# Side-chain swaps in a nanobody against a DUF4783 domain-containing protein

The starting design is a 119-residue nanobody, modelled with all three of its CDR loops against a site formed mostly by β-strands on its target, a DUF4783 domain-containing protein. All structures and binding effects described here are computed, and none has been measured.

Target sequence: MVRSLFLLIISLSSLYSPNAYQADIIDDLSSYFRSGNAKEVAKNFASTIELIIVDEEDVYSKAQGEQILKDFFTKHPPVKASIFHKINTNPNYRFGVISLTTSKENFRVSVTMKKFNNNFQITELRIEAAKD

Starting nanobody: QVQLQESGGGLVQPGGSLRLSCAASGFTFRRHIMSWVRQAPGEGREWVSSIMRNPELKYYADSVKGRFTIARDNVKNTLYLLMDSLKSDDTAVYYCARNGWYPGEFDSWGQGTQVTVSS

The two are predicted to dock like this:
Amino acid sequence: MVRSLFLLIISLSSLYSPNAYQADIIDDLSSYFRSGNAKEVAKNFASTIELIIVDEEDVYSKAQGEQILKDFFTKHPPVKASIFHKINTNPNYRFGVISLTTSKENFRVSVTMKKFNNNFQITELRIEAAKD
Amino acid sequence: QVQLQESGGGLVQPGGSLRLSCAASGFTFRRHIMSWVRQAPGEGREWVSSIMRNPELKYYADSVKGRFTIARDNVKNTLYLLMDSLKSDDTAVYYCARNGWYPGEFDSWGQGTQVTVSS
């Protein structure tokens, strides 16, 4: 059990500033996965991206990654997506795990982002079948 | 089969330093988040540090922050923990662990290496 990753979020939505409610980029990505929106996800790709899709790993251009992700959503139309875990304590990186439910099969999606010129871009995207 | 073999533990005086190593085999090391976890006598296991697939991305427990450094060598398939400014509270068996999806999820363990900090 990871004790130092315990994030006590005392969240009363009416008590936080608008900046506290601005979805960070991981929240946005979860929404794009929910809708199967490969184009919106790929807008966040770095110029080259490592994709690990169902045990197949390679490095792709942004455009190649978009097409691969589009093909994935075609074969596995999303029904639901939600954030399972999120790490934002390093100012130059974002990391998230998204639970993705499709009609036949569930997946886990991990996203690693690095900050370039004040914008976070996806450098690694992993999609694997979820066991149970 | 996944194998994790720790080394580099020993007896050291307070304020001293040690470097732990973990040789990994039986899986594609660079594809996994890796962690150090320790267990003091009579206590449960305590997470110490994790390093992501990107070696620049590292996380530490508050109790070791600023004193310990985690690193990985994806060519040699080796995980490291450099421990500085050691205290008696750091006395424990230190385990190398492979994570599943995030630093809090462990799926494989080494046998551990003993670190003893005593005057």
């Amino acid at each position: 059990m990871v004790r130092s990753l315990f994030l006590l979020i005392i969240s009363l939505s009416s008590l936080y500033s608008p900046n506290a409610y601005q979805a960070d980029i991981i929240d946005d990505l979860s929404s794009y996965f929910r809708s199967g929106n490969a184009k919106e996800v790929a807008k966040n790709f770095a110029s080259t991206i490592e994709l690990i899709i169902v045990d197949e790993e390679d490095v792709y251009s942004k455009a190649q990654g978009e097409q691969i992700l589009k093909d994935f959503f075609t074969k596995h139309p999303p029904v639901k997506a939600s954030i399972f875990h999120k790490i934002n304590t390093n100012p130059n990186y974002r990391f998230g795990v998204i639970s993705l439910t499709t009609s036949k099969e569930n997946f886990r999606v991990s996203v690693t982002m690095k900050k370039f010129n004040n914008n976070f871009q996806i450098t690694e995207l992993r999609i694997e079948a979820a066991k149970d | 089969q996944v194998q994790l073999q720790e080394s580099g533990g020993g007896l050291v005086q307070p304020g001293g330093s040690l470097r732990l190593s973990c040789a990994a085999s039986g899986f594609t090391f660079r594809r996994h988040i890796m962690s150090w976890v320790r267990q003091a006598p009579g206590e449960g296991r305590e997470w110490v540090s994790s390093i992501m697939r990107n070696p620049e991305l590292k996380y530490y427990a508050d109790s070791v922050k600023g004193r310990f450094t985690i690193a990985r060598d994806n060519v040699k398939n080796t995980l490291y923990l450099l421990m500085d400014s050691l205290k008696s509270d750091d006395t424990a068996v230190y385990y190398c662990a492979r994570n599943g999806w995030y630093p809090g999820e462990f799926d494989s363990w080494g046998q551990g290496t003993q670190v003893t900090v005593s005057s």

Residues are numbered sequentially along each chain, without an antibody numbering scheme.

In the nanobody's CDR1, R30 and R31 form salt bridges with target E57. In CDR2, R53 pairs with target E124 while lying near the like-charged target R126, and E56 pairs with target K114. Binder N54 and E56 both hydrogen-bond to target Y93. The same loop rests M52 against target F95, L57 against target N90 and Y93, and Y59 against target I87.

In CDR3, W101 lies across target R108, S110, R126 and E128. Beside it, Y102 meets target F84 and H85, and P103 touches target I87.

## 1. Y59H + Y102W

What happens when Y59H in CDR2 is combined with Y102W in CDR3?

Predicted binding is greatly reduced, so the starting design stays. Y59 originally touches target I87 and Y102 meets target F84 and H85, but the variant cannot be placed reliably. Histidine offers less nonpolar surface, and tryptophan may be too bulky for its spot. Either swap, or both, could be responsible.

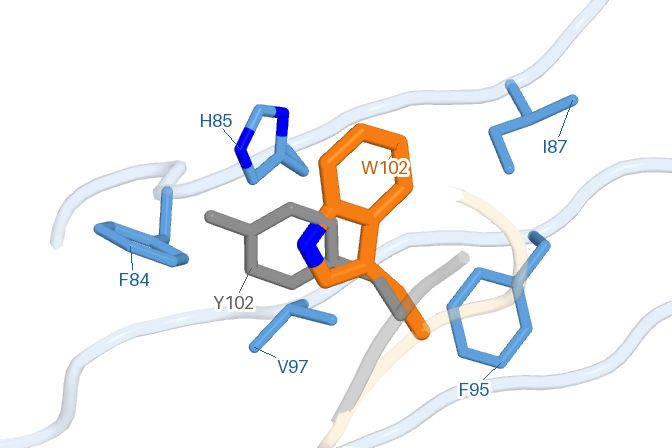
Y102W is shown with target F84, H85, I87, F95 and V97, with the old side chain in gray, the new one in orange and target residues in blue. In every panel, a dashed line is a polar contact in that particular model; only those that persist from model to model count as bonds in the text.

## 2. H32Y

How does the design respond to H32Y in CDR1?

Predicted binding is essentially unchanged, and the swap is not kept. Neither histidine nor tyrosine holds a lasting contact with the target here, which probably explains why a larger ring matters so little.

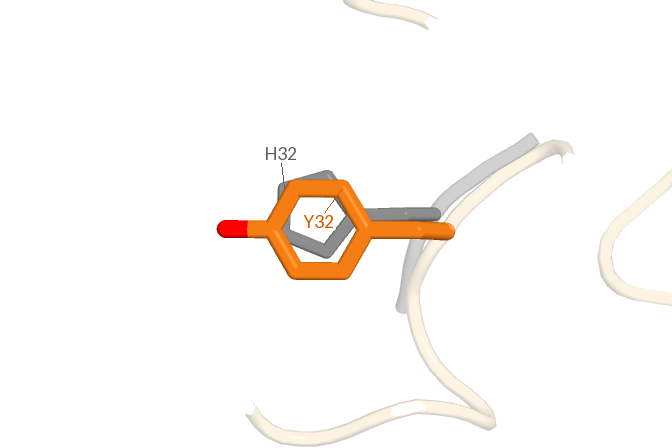
H32Y is shown with no target residue near enough to draw.

## 3. R53N

What does R53N, a change from a long cation to a short amide in CDR2, do?

The variant scores below the starting design and is set aside. R53 lies against target E124 and forms a salt bridge with it, whereas the asparagine variant has no dependable pose. Removing the charge should ease repulsion from target R126, but losing the salt bridge appears to cost more.

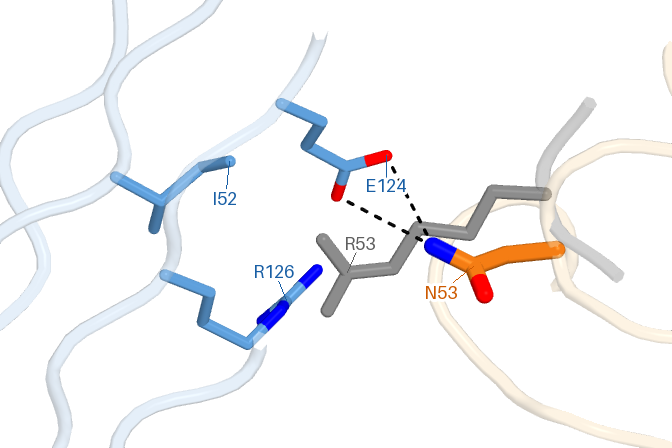
R53N is shown with target I52, E124 and R126.

## 4. R30S

How does R30S in CDR1 compare with the best design so far?

Predicted binding is reduced, so R30 stays. Its salt bridge with target E57 depends on a positive charge that serine lacks. The variant's placement is uncertain, but the result suggests that binder R31, which pairs with the same glutamate, cannot fully compensate.

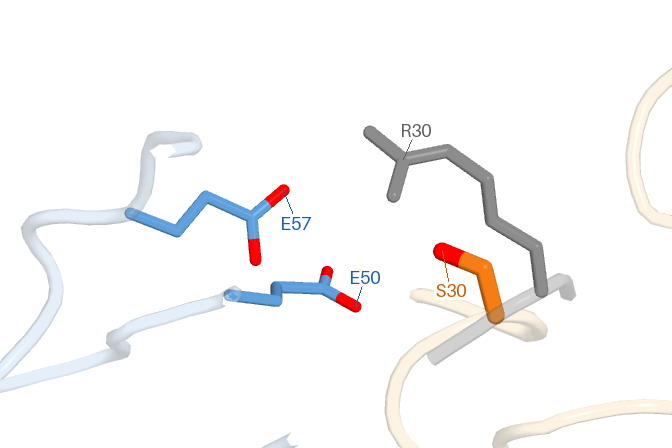
R30S is shown with target E50 and E57.

## 5. W101S + P103I

What follows from making W101S + P103I together in CDR3?

This variant scores far below the starting design and is dropped. W101 covers target R108, S110, R126 and E128, and P103 touches target I87; after the swaps, no clear binding arrangement emerges. Serine gives up the broad indole surface, and replacing proline may loosen the loop. Their separate costs cannot be read from this pair.

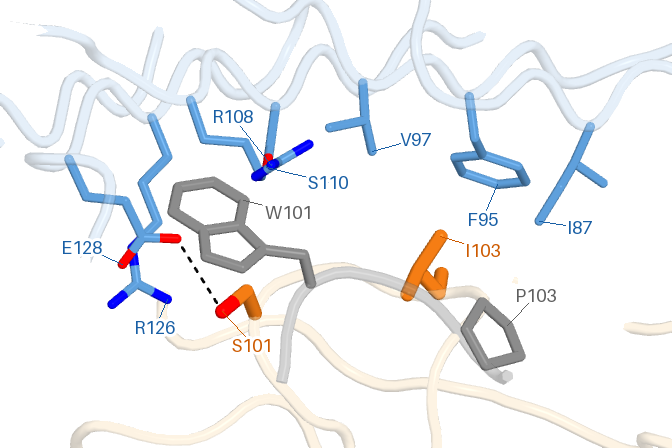
W101S + P103I is shown with target I87, F95, V97, R108, S110, R126 and E128.

## 6. R30K + W101Q

Where does a variant with R30K in CDR1 and W101Q in CDR3 rank?

It scores far below the starting design, and neither swap is kept. Its contacts are too uncertain to describe. Lysine retains the charge that R30 presents to target E57, though with different geometry. Glutamine can form hydrogen bonds but lacks the ring that W101 lays against target R108 and R126. Both changes may contribute.

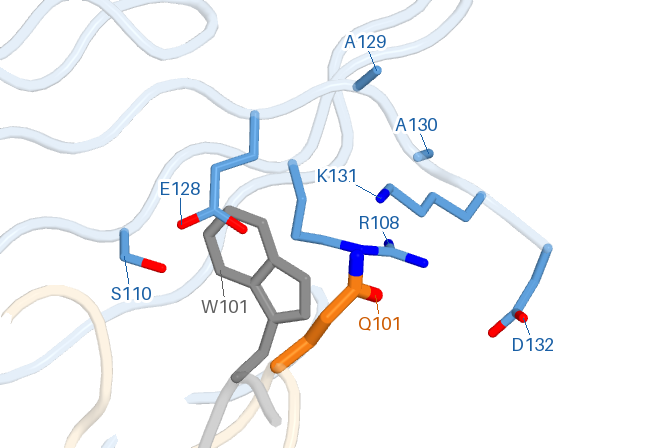
W101Q is shown with target R108, S110, E128, A129, A130, K131 and D132.

## 7. W101Y

What is the effect of W101Y, which exchanges one aromatic side chain for another?

Predicted binding is sharply reduced, and W101 stays. With tyrosine, the nanobody no longer takes up a well-defined position on the target. This lone swap suggests that being aromatic is not enough: the larger, fused ring of tryptophan may be needed to span target R108, S110, R126 and E128.

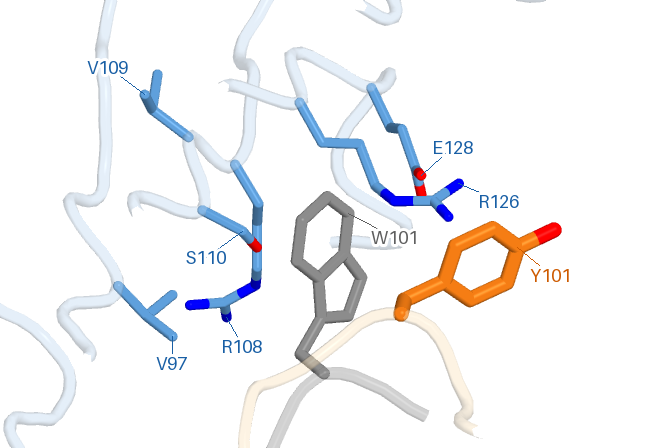
W101Y is shown with target V97, R108, V109, S110, R126 and E128.

## 8. G104L

How does G104L in CDR3 fare?

It scores far below the starting design and is discarded. G104 has no persistent target contact and the variant cannot be placed with confidence, so contacts do not explain the loss. Glycine allows backbone angles that leucine disfavors, and it may help shape the loop carrying binder W101, Y102 and P103.

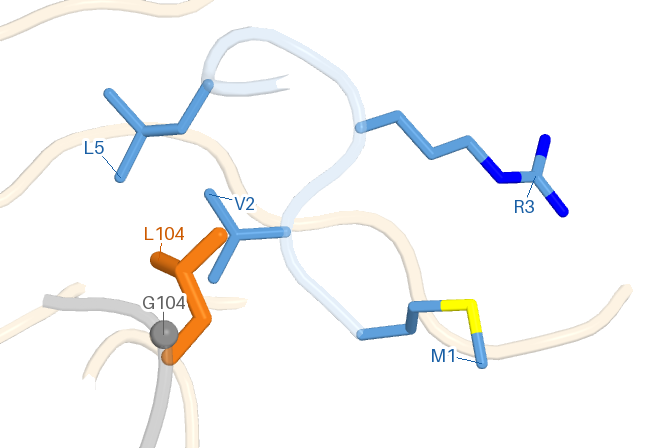
G104L, laid onto the earlier design's pose, is shown with target M1, V2, R3 and L5.

## 9. W101E

What happens when W101E puts a negative charge in CDR3?

Predicted binding is greatly reduced, leaving the starting design in place. Glutamate could in principle pair with target R108 or R126, both touched by W101, but no reliable pose supports this. It also removes the indole and may repel target E128. As with W101Y, the likely lesson is that this patch favors a broad ring.

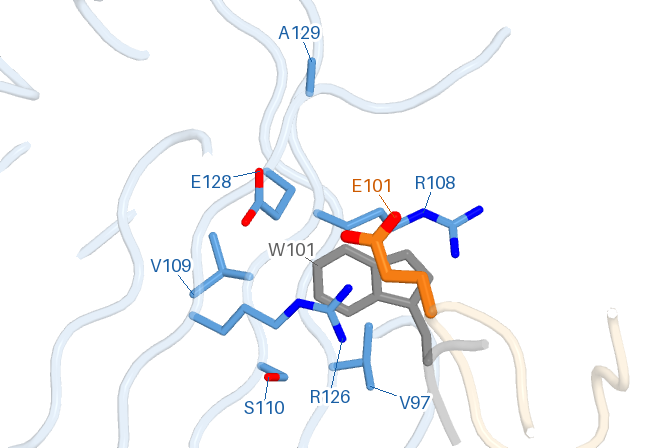
W101E, laid onto the earlier design's pose, is shown with target V97, R108, V109, S110, R126, E128 and A129.

## 10. F106D

What does F106D, further along CDR3, do to the design?

The variant scores far below the best design so far and is not kept. F106 makes no consistent contact with the target, and the variant's pose is unresolved, so the contacts offer no explanation. A phenylalanine near the base of CDR3 often supports the loop against the nanobody's own framework, a role that aspartate would fill poorly.

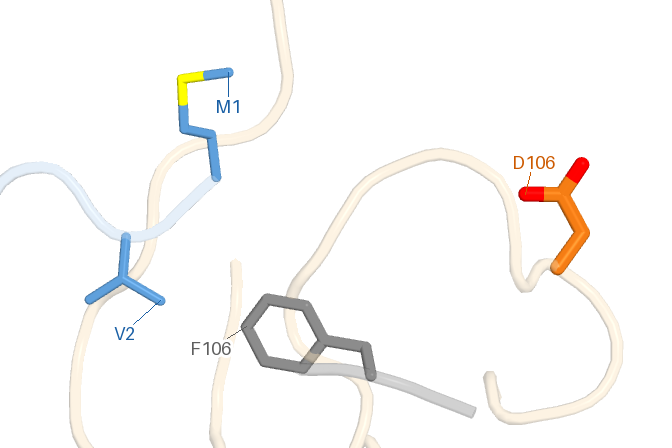
F106D, laid onto the earlier design's pose, is shown with target M1 and V2.

## 11. Y102T

How does Y102T, which trades one hydroxyl-bearing residue for another, turn out?

Predicted binding is strongly reduced, so Y102 stays. Tyrosine sits against target F84 and H85, while the threonine variant has no trustworthy placement. A short side chain probably cannot replace the contact between the tyrosine ring and these aromatic neighbors.

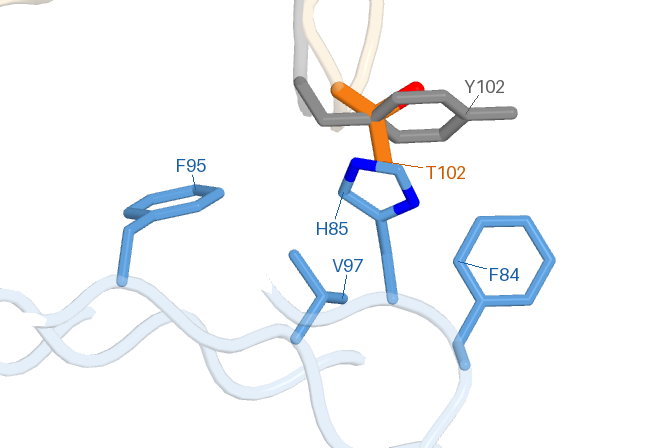
Y102T is shown with target F84, H85, F95 and V97.

## 12. I33L + Y59Q

What comes of pairing I33L in CDR1 with Y59Q in CDR2?

The pair scores far below the starting design and is dropped. I33 only grazes target F95, Y59 leans on target I87, and the new contacts are uncertain. Both variants that replace Y59 fare poorly, which hints that its ring matters. Each carries a second swap, however, so neither isolates it.

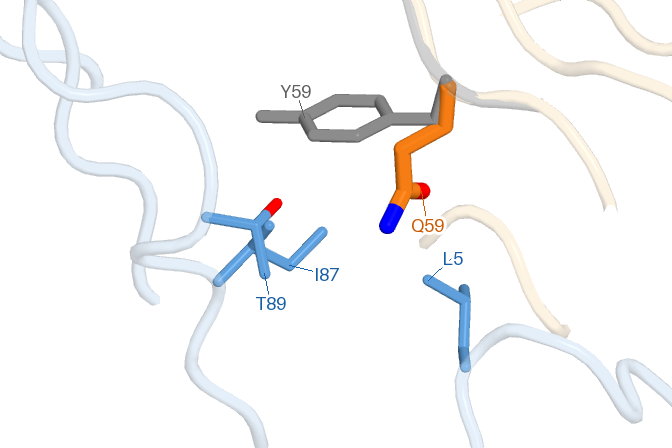
Y59Q, laid onto the earlier design's pose, is shown with target L5, I87 and T89.

## 13. R53H + E56W

What is the result of R53H + E56W within CDR2?

Predicted binding is greatly reduced, and neither swap carries forward. R53 forms a salt bridge with target E124, while E56 pairs with target K114 and hydrogen-bonds to target Y93. The variant yields no convincing arrangement. Histidine is mostly neutral and tryptophan is bulky and uncharged, so the loss of both charge pairs is a plausible cause.

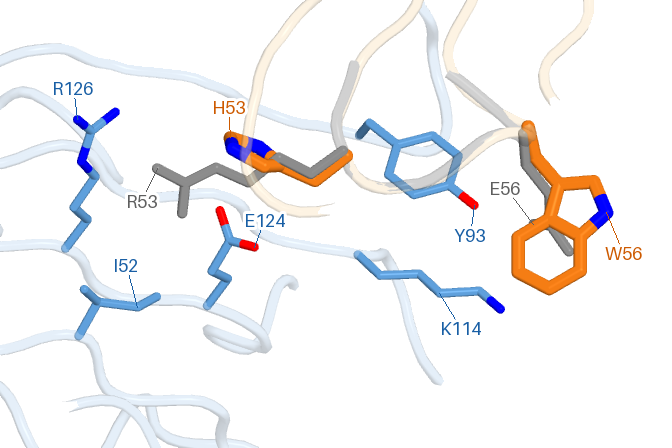
R53H + E56W, laid onto the earlier design's pose, is shown with target I52, Y93, K114, E124 and R126.

## 14. M52F

How does M52F in CDR2 affect the design?

Predicted binding is improved, and this variant becomes the best design so far. Both side chains rest against target F95, but a rigid phenyl ring may fit that aromatic surface better than flexible methionine. Binder R53 also loses its close approach to the like-charged target R126, which may help.

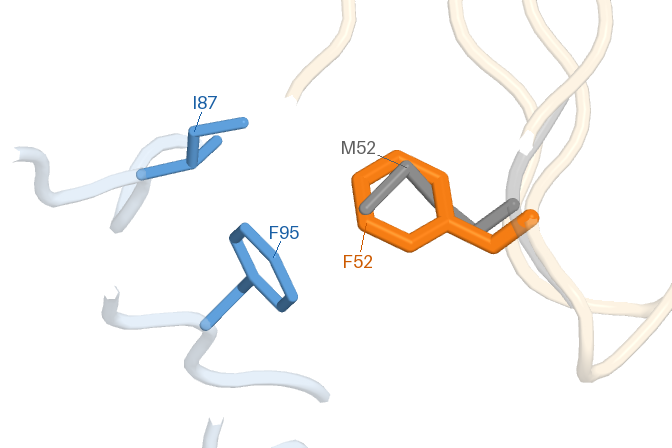
M52F is shown with target I87 and F95.

## 15. L57I + D107L

With F52 in place, what do L57I in CDR2 and D107L in CDR3 do?

The variant scores above the M52F design, and both swaps are kept. Binder residue 57 touches target Y93 before and after, while residue 107 has no stable target contact in either form. The contacts therefore leave the gain unexplained. Isoleucine's branching might refine the fit, or losing the aspartate might alter CDR3, but neither swap can be credited alone.

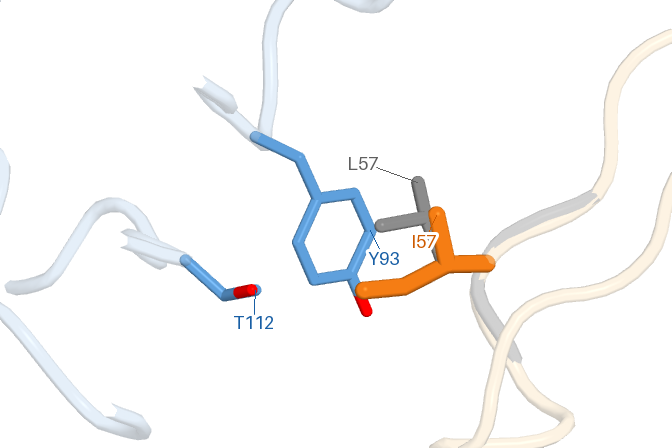
L57I is shown with target Y93 and T112, with the old binder laid onto the new pose.

## 16. N54D

What happens when N54D in CDR2 is added to M52F + L57I + D107L?

Predicted binding is improved, and the swap is kept. Although N54 hydrogen-bonds to target Y93 in the starting design, it has no steady partner just before this swap. D54 forms a salt bridge with target K114, a likely source of the gain, since aspartate adds charge with little change in size. Elsewhere, binder E56 exchanges its hydrogen bond to target Y93 for one involving the backbone, and binder E105 loses a salt bridge with target R108.

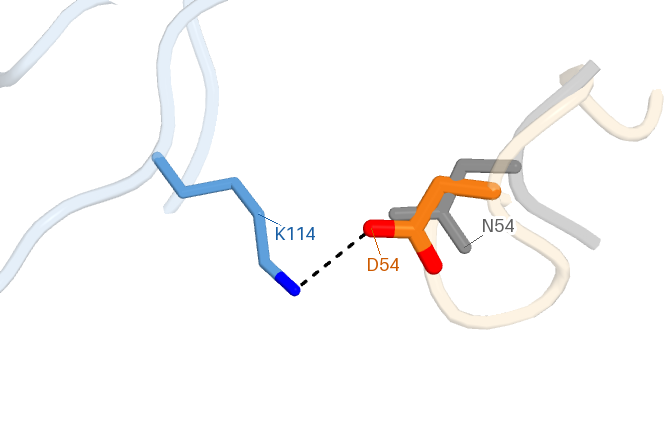
N54D is shown with target K114.

## The best design overall

The best design carries M52F + N54D + L57I + D107L. It scores far above the starting design, and its interface is predicted with confidence.

Final nanobody: QVQLQESGGGLVQPGGSLRLSCAASGFTFRRHIMSWVRQAPGEGREWVSSIFRDPEIKYYADSVKGRFTIARDNVKNTLYLLMDSLKSDDTAVYYCARNGWYPGEFLSWGQGTQVTVSS

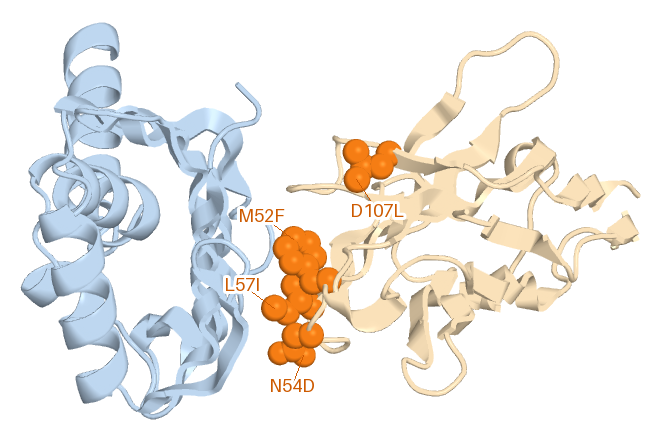
The whole final complex is shown with the target in pale blue, the binder in pale orange and the side chains that differ from the start as orange spheres.

## What this target wants from a binder

The predictions favor aromatic rings against the target's strands. Single swaps support tryptophan at binder position 101, which in the final design covers target R108, V109, S110, R126 and E128. They also support tyrosine at 102 against target F84 and H85, and phenylalanine at 52 against target F95. Binder Y59 and P103 meet target I87, and binder I57 meets target Y93 and K114, though their individual contributions are not isolated.

The predictions also favor complementary charges. Binder R30 and R31 pair with target E57, and R53 reaches target E50, E57 and E124 in the final design. Acidic side chains at binder positions 54 and 56 share target K114.

The changes to avoid, on these predictions, are shrinking the rings at binder positions 101 and 102 or replacing R30 or R53 with short neutral residues. Binder G104 and F106 are also best retained: neither holds the target directly, yet leucine at 104 or aspartate at 106 greatly reduces predicted binding, perhaps by disturbing the shape of CDR3.